Mutating a nanobody against a Peptostreptococcus phage protein

The target was a phage protein from Peptostreptococcus, possibly a single domain of it: MAKKNVEKKENEAVQERVEELYDKQDFIDNAKELGYERYIVVGALFDCDKDRLSKKELDNLVNKFLRK

The starting nanobody, numbered sequentially along its chain: QVQLVESGGGSVQAGGSLRLSCAASGNTESLKAMGWFRQGPGKEREGVASILTINGNAYYTDSVKGRFTISQDNAKNTIYLQMNSLKPEDTAMYFCAGAGPDFGSFFEPSEYEYWGRGTQVTVSS

Co-folded model of the target and the binder:
Amino acid sequence: MAKKNVEKKENEAVQERVEELYDKQDFIDNAKELGYERYIVVGALFDCDKDRLSKKELDNLVNKFLRK
Amino acid sequence: QVQLVESGGGSVQAGGSLRLSCAASGNTESLKAMGWFRQGPGKEREGVASILTINGNAYYTDSVKGRFTISQDNAKNTIYLQMNSLKPEDTAMYFCAGAGPDFGSFFEPSEYEYWGRGTQVTVSS
Repeated sequence: MAKKNVEKKENEAVQERVEELYDKQDFIDNAKELGYERYIVVGALFDCDKDRLSKKELDNLVNKFLRK
Repeated sequence: QVQLVESGGGSVQAGGSLRLSCAASGNTESLKAMGWFRQGPGKEREGVASILTINGNAYYTDSVKGRFTISQDNAKNTIYLQMNSLKPEDTAMYFCAGAGPDFGSFFEPSEYEYWGRGTQVTVSS
């Protein structure tokens, strides 16, 4: 029990330091804070199969969306 | 403000085709999304297809995917809905809708600020 809890906390901490994941609606709701118009985020995420993404992944999808 | 005027509705036999148009006027620069919704008798208004004006990307509900095509003109003030392989269940009043930059979802009627009066599509078997 204690060893399993420590490994779980370490994995969560590593994940938080290396990559922070948010669901699609979190990005849509916070688009302006991220420097995007809301409708751009909605369009960029619509066909994305992943339920949760990092900020870097969102930026890549937005770049692809706007280049088209 | 923005005004939306639909046209192209009518009656057609199952398997047939119709093409709807929606002309936008007024402050159309504020429109970032446009789309089609439909409402059958006694039913809630449901999404059909939407388009983002910036790049023409199109989005469809599963029930019409592969049969309907949404598009826009070069000035991005008119959208079209080409409806092929029509079925009796496609019978509905079809509404054009438009939304500004705070648009948050393609097929939720509450996300659209502007609405046309609708055009009737009737598909008989």

Structures and outcomes were computed rather than measured, with each effect judged by comparing modelled interfaces.

The first step, N57→E + E111→Y, made a far poorer predicted binder. N57 in the nanobody's CDR2 had rested against target F65, while E111 in CDR3 had only grazed target R38. The variant could not be placed reliably, leaving its contacts unknown. A negative charge beside an aromatic ring may have been unfavorable, but either mutation could have been responsible.

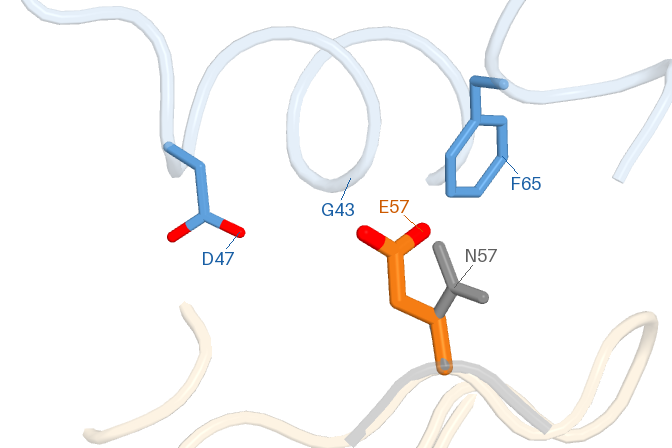
N57→E near target G43, D47 and F65, overlaid on the earlier pose, with the old side chain gray, the new one orange and target residues blue. Throughout, dashed lines are the polar contacts of just the one model drawn; the discussion ignores those that don't recur across predictions.

With N55→I + S105→I, computed binding went down. N55 in CDR2 had hydrogen-bonded to the backbone of target F65 and lain against F65 and K68, whereas S105 in CDR3 had just brushed target V42. No dependable pose emerged. Isoleucine's side chain cannot hydrogen-bond, which suggested one possible cost.

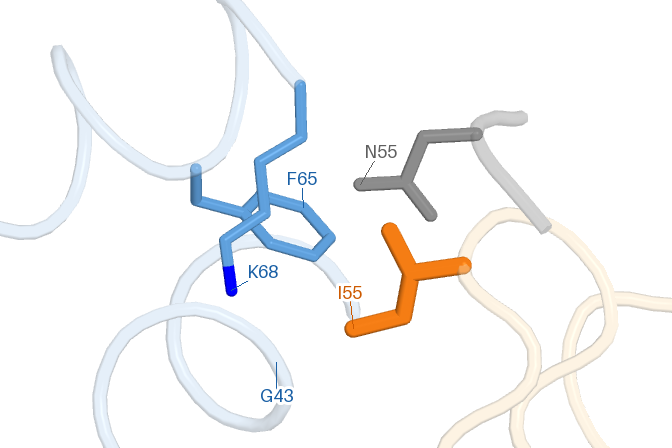
N55→I with target G43, F65 and K68.

Y59→I + F103→E was predicted to be severely damaging. Y59 in CDR2 had hydrogen-bonded to the backbone of target G43 and leaned on F46, and F103 in CDR3 had covered target Y39 and V42. The new arrangement was uncertain, but putting a carboxylate on that hydrophobic helical surface was a plausible liability.

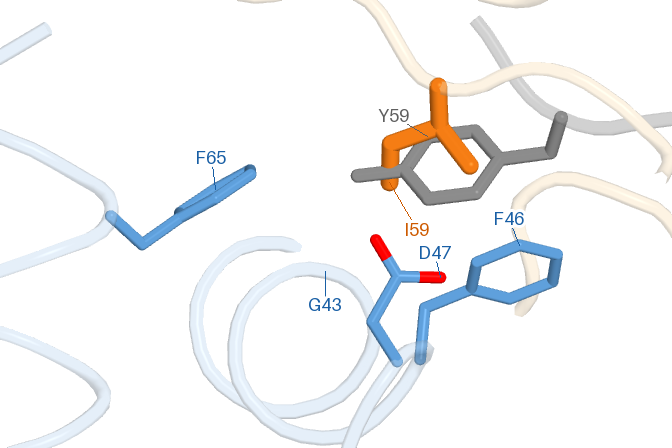
Y59→I with target G43, F46, D47 and F65.

The predicted effect of D102→E + F106→N, both in CDR3, was negative. D102 had formed a salt bridge with target K32 and a backbone hydrogen bond to target R38. F106 had sat on target V42, G43 and F46. The model found no convincing complex. Glutamate kept the charge at a longer reach, while small, polar asparagine seemed a weak replacement for a ring on a nonpolar patch.

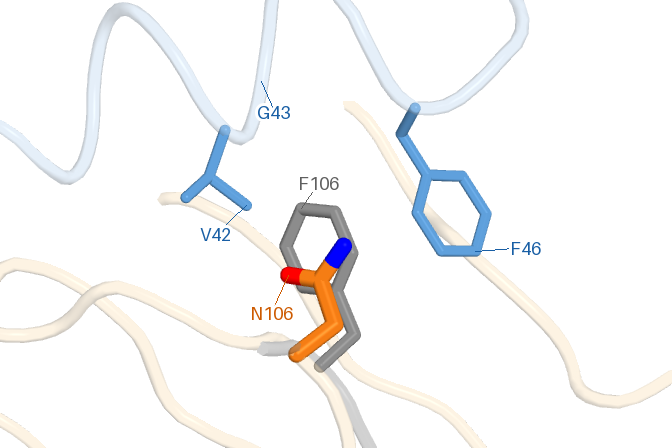
F106→N with target V42, G43 and F46.

N57→S made the nanobody more likely to bind, by the model, and this variant became the incumbent, the design on which further steps were built. Where asparagine had pressed on target F65, serine only skimmed F65 and K68. The gain came with lighter contact, so a smaller side chain perhaps let the rest of CDR2 settle more comfortably.

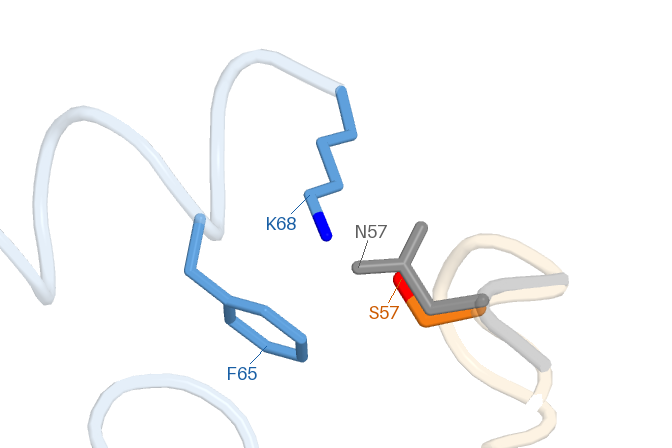
N57→S with target F65 and K68.

Computed binding fell sharply with K32→L + L52→N. The nanobody's K32, in CDR1, had lain against target Y39, and L52 in CDR2 had met target F65. The variant had no trustworthy pose. One mutation removed a long, charged side chain and the other put a polar amide at a hydrophobic contact, and their effects could not be separated.

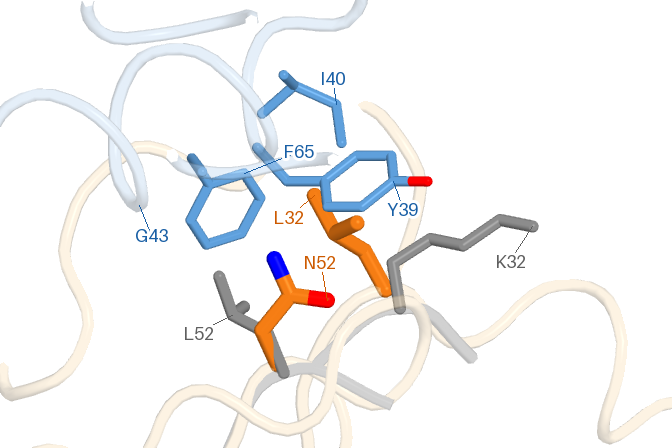
K32→L + L52→N near target Y39, I40, G43 and F65, overlaid on the earlier pose.

Y59→G + D102→S was predicted to be tolerated, with little change, and the incumbent stayed. G59 lost the hydrogen bond to target G43 and hardly reached F46. S102 gave up the salt bridge to target K32 but kept the backbone bond to R38. Elsewhere, the nanobody's N55 gained contact with target K68, and F106 left target G43. Neither the tyrosine nor the salt bridge therefore appeared indispensable.

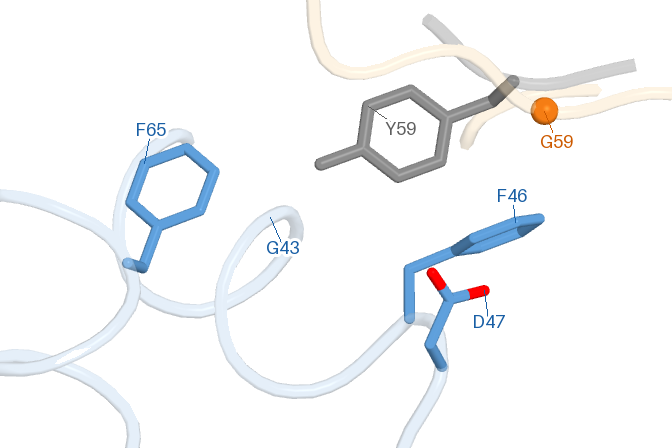
Y59→G with target G43, F46, D47 and F65.

Y59→F + F106→Y produced a much poorer predicted binder. F59 still met target F46 but lacked the hydroxyl that had bonded to G43. Y106 stayed on target V42 and F46, left G43 and hydrogen-bonded to the V42 backbone. The nanobody's F107 came off target F46, while N55 reached target K68. Since the previous step had tolerated losing the bond at 59, disturbed packing around F46 was the likelier explanation.

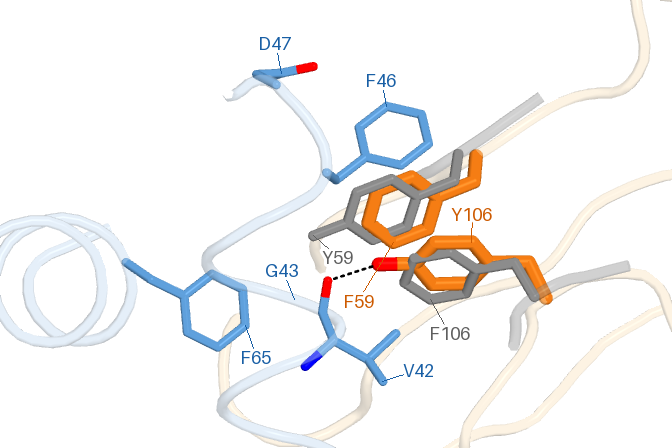
Y59→F + F106→Y with target V42, G43, F46, D47 and F65.

After K32→W + F106→K, the nanobody was far less likely to bind, by the model. Tryptophan brought a bulky ring system to the position that had touched target Y39, and lysine brought a charge to the one covering target V42, G43 and F46. No pose was credible, though burying a charge on that patch would be expected to be costly.

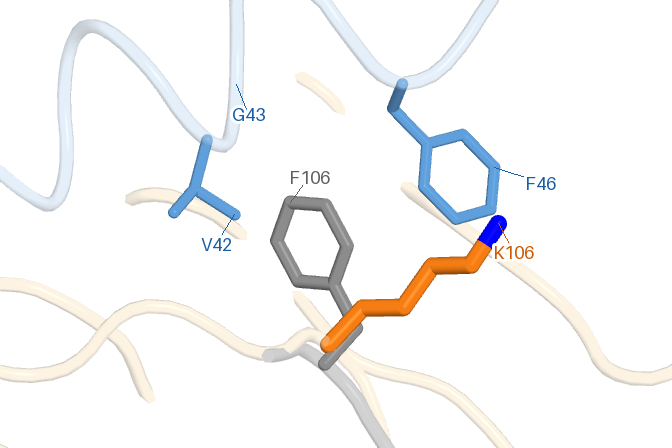
F106→K near target V42, G43 and F46, overlaid on the earlier pose.

Y59→V + G104→W had a strongly negative predicted effect. V59 kept contact with target F46 without the bond to G43. G104 in CDR3 had lain at the edge of target I28, R38 and V42, and tryptophan, for all its size, only brushed these and Q25. The nanobody's F107 again lost target F46, suggesting that the extra bulk shifted the loop without finding a pocket.

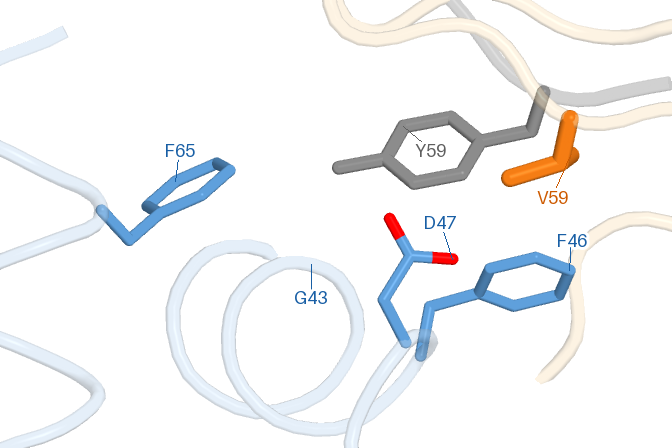
Y59→V with target G43, F46, D47 and F65.

I54→Y + G104→W was predicted to be highly damaging. I54 in CDR2 had nestled among target Y39, I40 and F65, a hydrophobic cluster where tyrosine may have been too large. The complex could not be modelled with confidence, and because W104 had also featured in the previous loss, little could be concluded about position 54 alone.

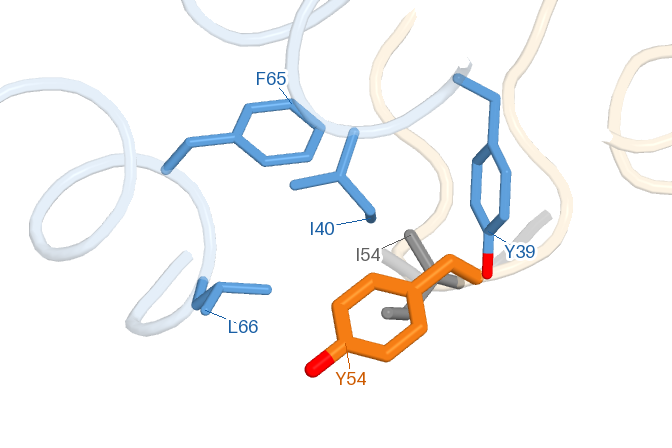
I54→Y with target Y39, I40, F65 and L66.

L52→F + D102→F sent computed binding steeply down. Aromatic rings replaced both the leucine against target F65 and the aspartate that engaged target K32 and R38. The resulting pose was unreliable. Serine had been tolerated at 102, so crowding at either position seemed a better explanation than the lost charge.

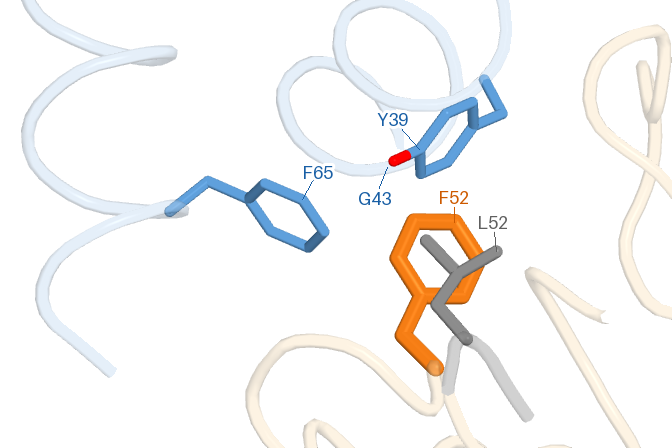
L52→F with target Y39, G43 and F65.

The variant with L52→Y + N55→Y was a far poorer predicted binder. Y52 kept leucine's contact with target F65 and added packing and hydrogen bonds at Y39 and G43, bonding to their backbones. Y55 lay on target I40, F65 and L66 but lost asparagine's bond to F65. Meanwhile, the nanobody's I54 came away from target Y39 and F65, and Y59 lost its bond to target G43. The large rings apparently won their contacts by displacing their neighbors.

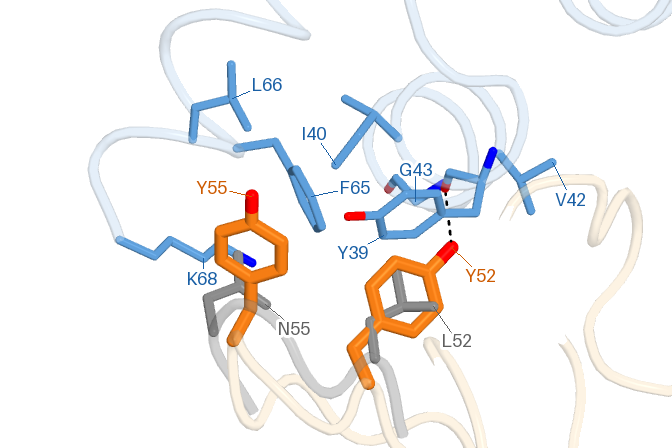
L52→Y + N55→Y with target Y39, I40, V42, G43, F65, L66 and K68.

F103→W + E108→K was predicted to be advantageous, and both mutations entered the incumbent. W103 covered target Y39 and V42, as phenylalanine had, and CDR3 position 108 made no lasting contact before or after. The nanobody's N55 gained target K68, but Y59 lost its bond to target G43, F106 left G43 and F107 left F46. These contacts did not explain the gain, which could have come from the larger ring, the charge reversal or both.

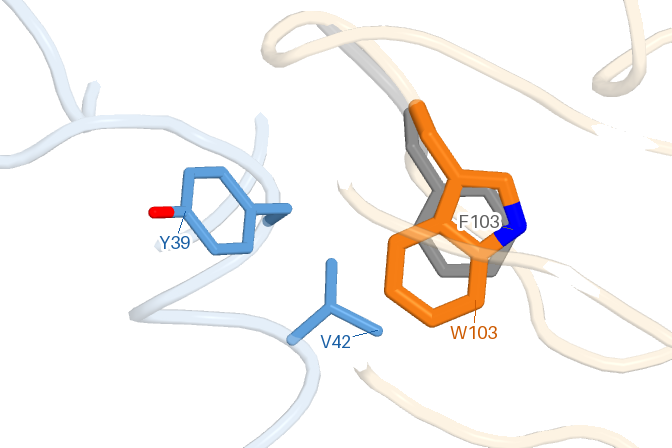
F103→W with target Y39 and V42.

G104→L alone made binding much less likely, by the model. Glycine had made only glancing contact with target R38 and V42, yet the leucine variant had no dependable pose. Together with both tryptophan variants, this suggested that the position had little room or needed backbone angles that glycine adopts most easily.

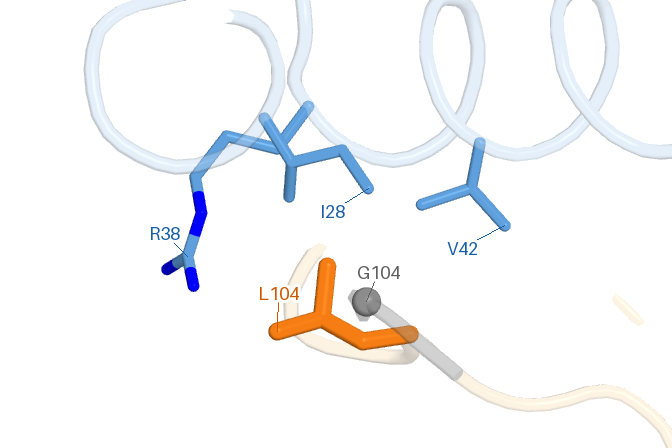
G104→L with target I28, R38 and V42.

With L52→I + W103→I, computed binding went up, and the pair was carried into the incumbent. I52 retained target F65 and added Y39, while I103 kept Y39 and released V42. The nanobody's S57 settled onto target F65, and Y59 packed against target G43 and regained its hydrogen bond. I54 lost target F65, and E111 lost a salt bridge it had been making with target R38. Compact hydrophobic side chains may have let the loops seat better, though neither mutation was tested alone.

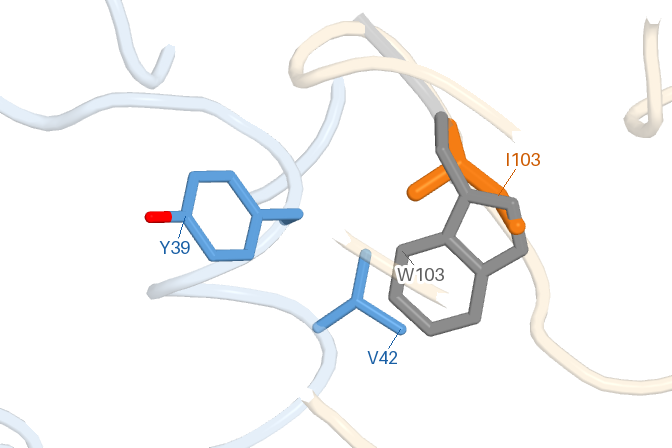
W103→I with target Y39 and V42.

Y59→R + F107→L had a large negative predicted effect. R59 still touched target F46 but neither bonded to nor packed on G43. In CDR3, F107 had rested against target F46, whereas L107 made no consistent contact. The nanobody's F106 moved off target F46 and onto Y39, and S57 lost target F65. Removing two aromatic neighbors of F46 seemed to loosen that side of the interface.

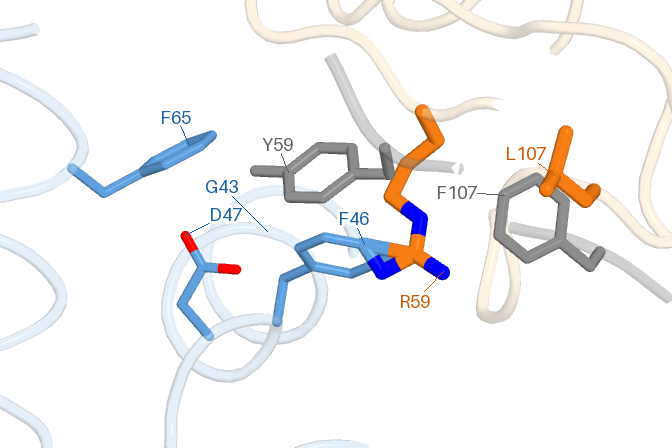
Y59→R + F107→L with target G43, F46, D47 and F65.

The best design carried L52→I + N57→S + F103→I + E108→K relative to the start. It was a far better predicted binder, with a confidently modelled interface.

Its sequence was: QVQLVESGGGSVQAGGSLRLSCAASGNTESLKAMGWFRQGPGKEREGVASIITINGSAYYTDSVKGRFTISQDNAKNTIYLQMNSLKPEDTAMYFCAGAGPDIGSFFKPSEYEYWGRGTQVTVSS

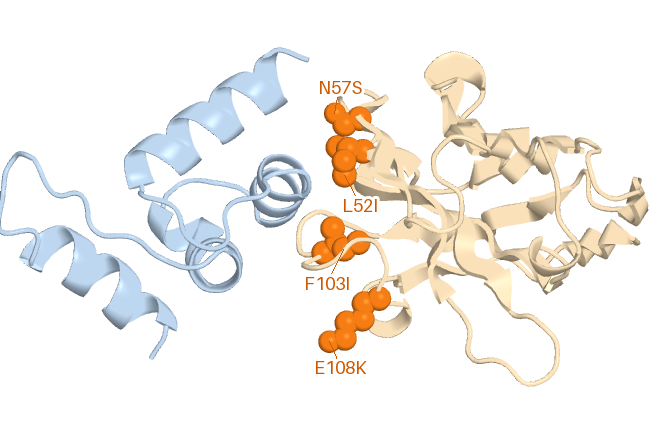
The whole final complex, with the target pale blue, the nanobody pale orange and side chains that differ from the start as orange spheres.

Overall, the predictions favored close hydrophobic coverage of the target's helical surface at Y39, V42, G43, F46 and F65. Around target Y39 and F65, they favored compact nonpolar side chains on the nanobody (I52, I54 and I103, although aromatics also served at 103), supported by its K32 and by P101, which bonded backbone to backbone with Y39. Around target F46, they favored the nanobody's aromatic F106 and F107, with Y59 alongside. Small polar residues suited the edge near target F65, with N55 bonding to its backbone and serine at 57. The nanobody's D102 linked target K32 and R38, though its charge and the Y59 side chain could be given up together with little predicted change.

The predictions disfavored bulk in place of the nanobody's G104, aromatic rings at 52, 54 or 55, charge at 103, and polar or charged replacements for F106. Most of these warnings came from paired mutations and were therefore tentative, with only the preferences for serine at 57 and glycine at 104 resting on single changes.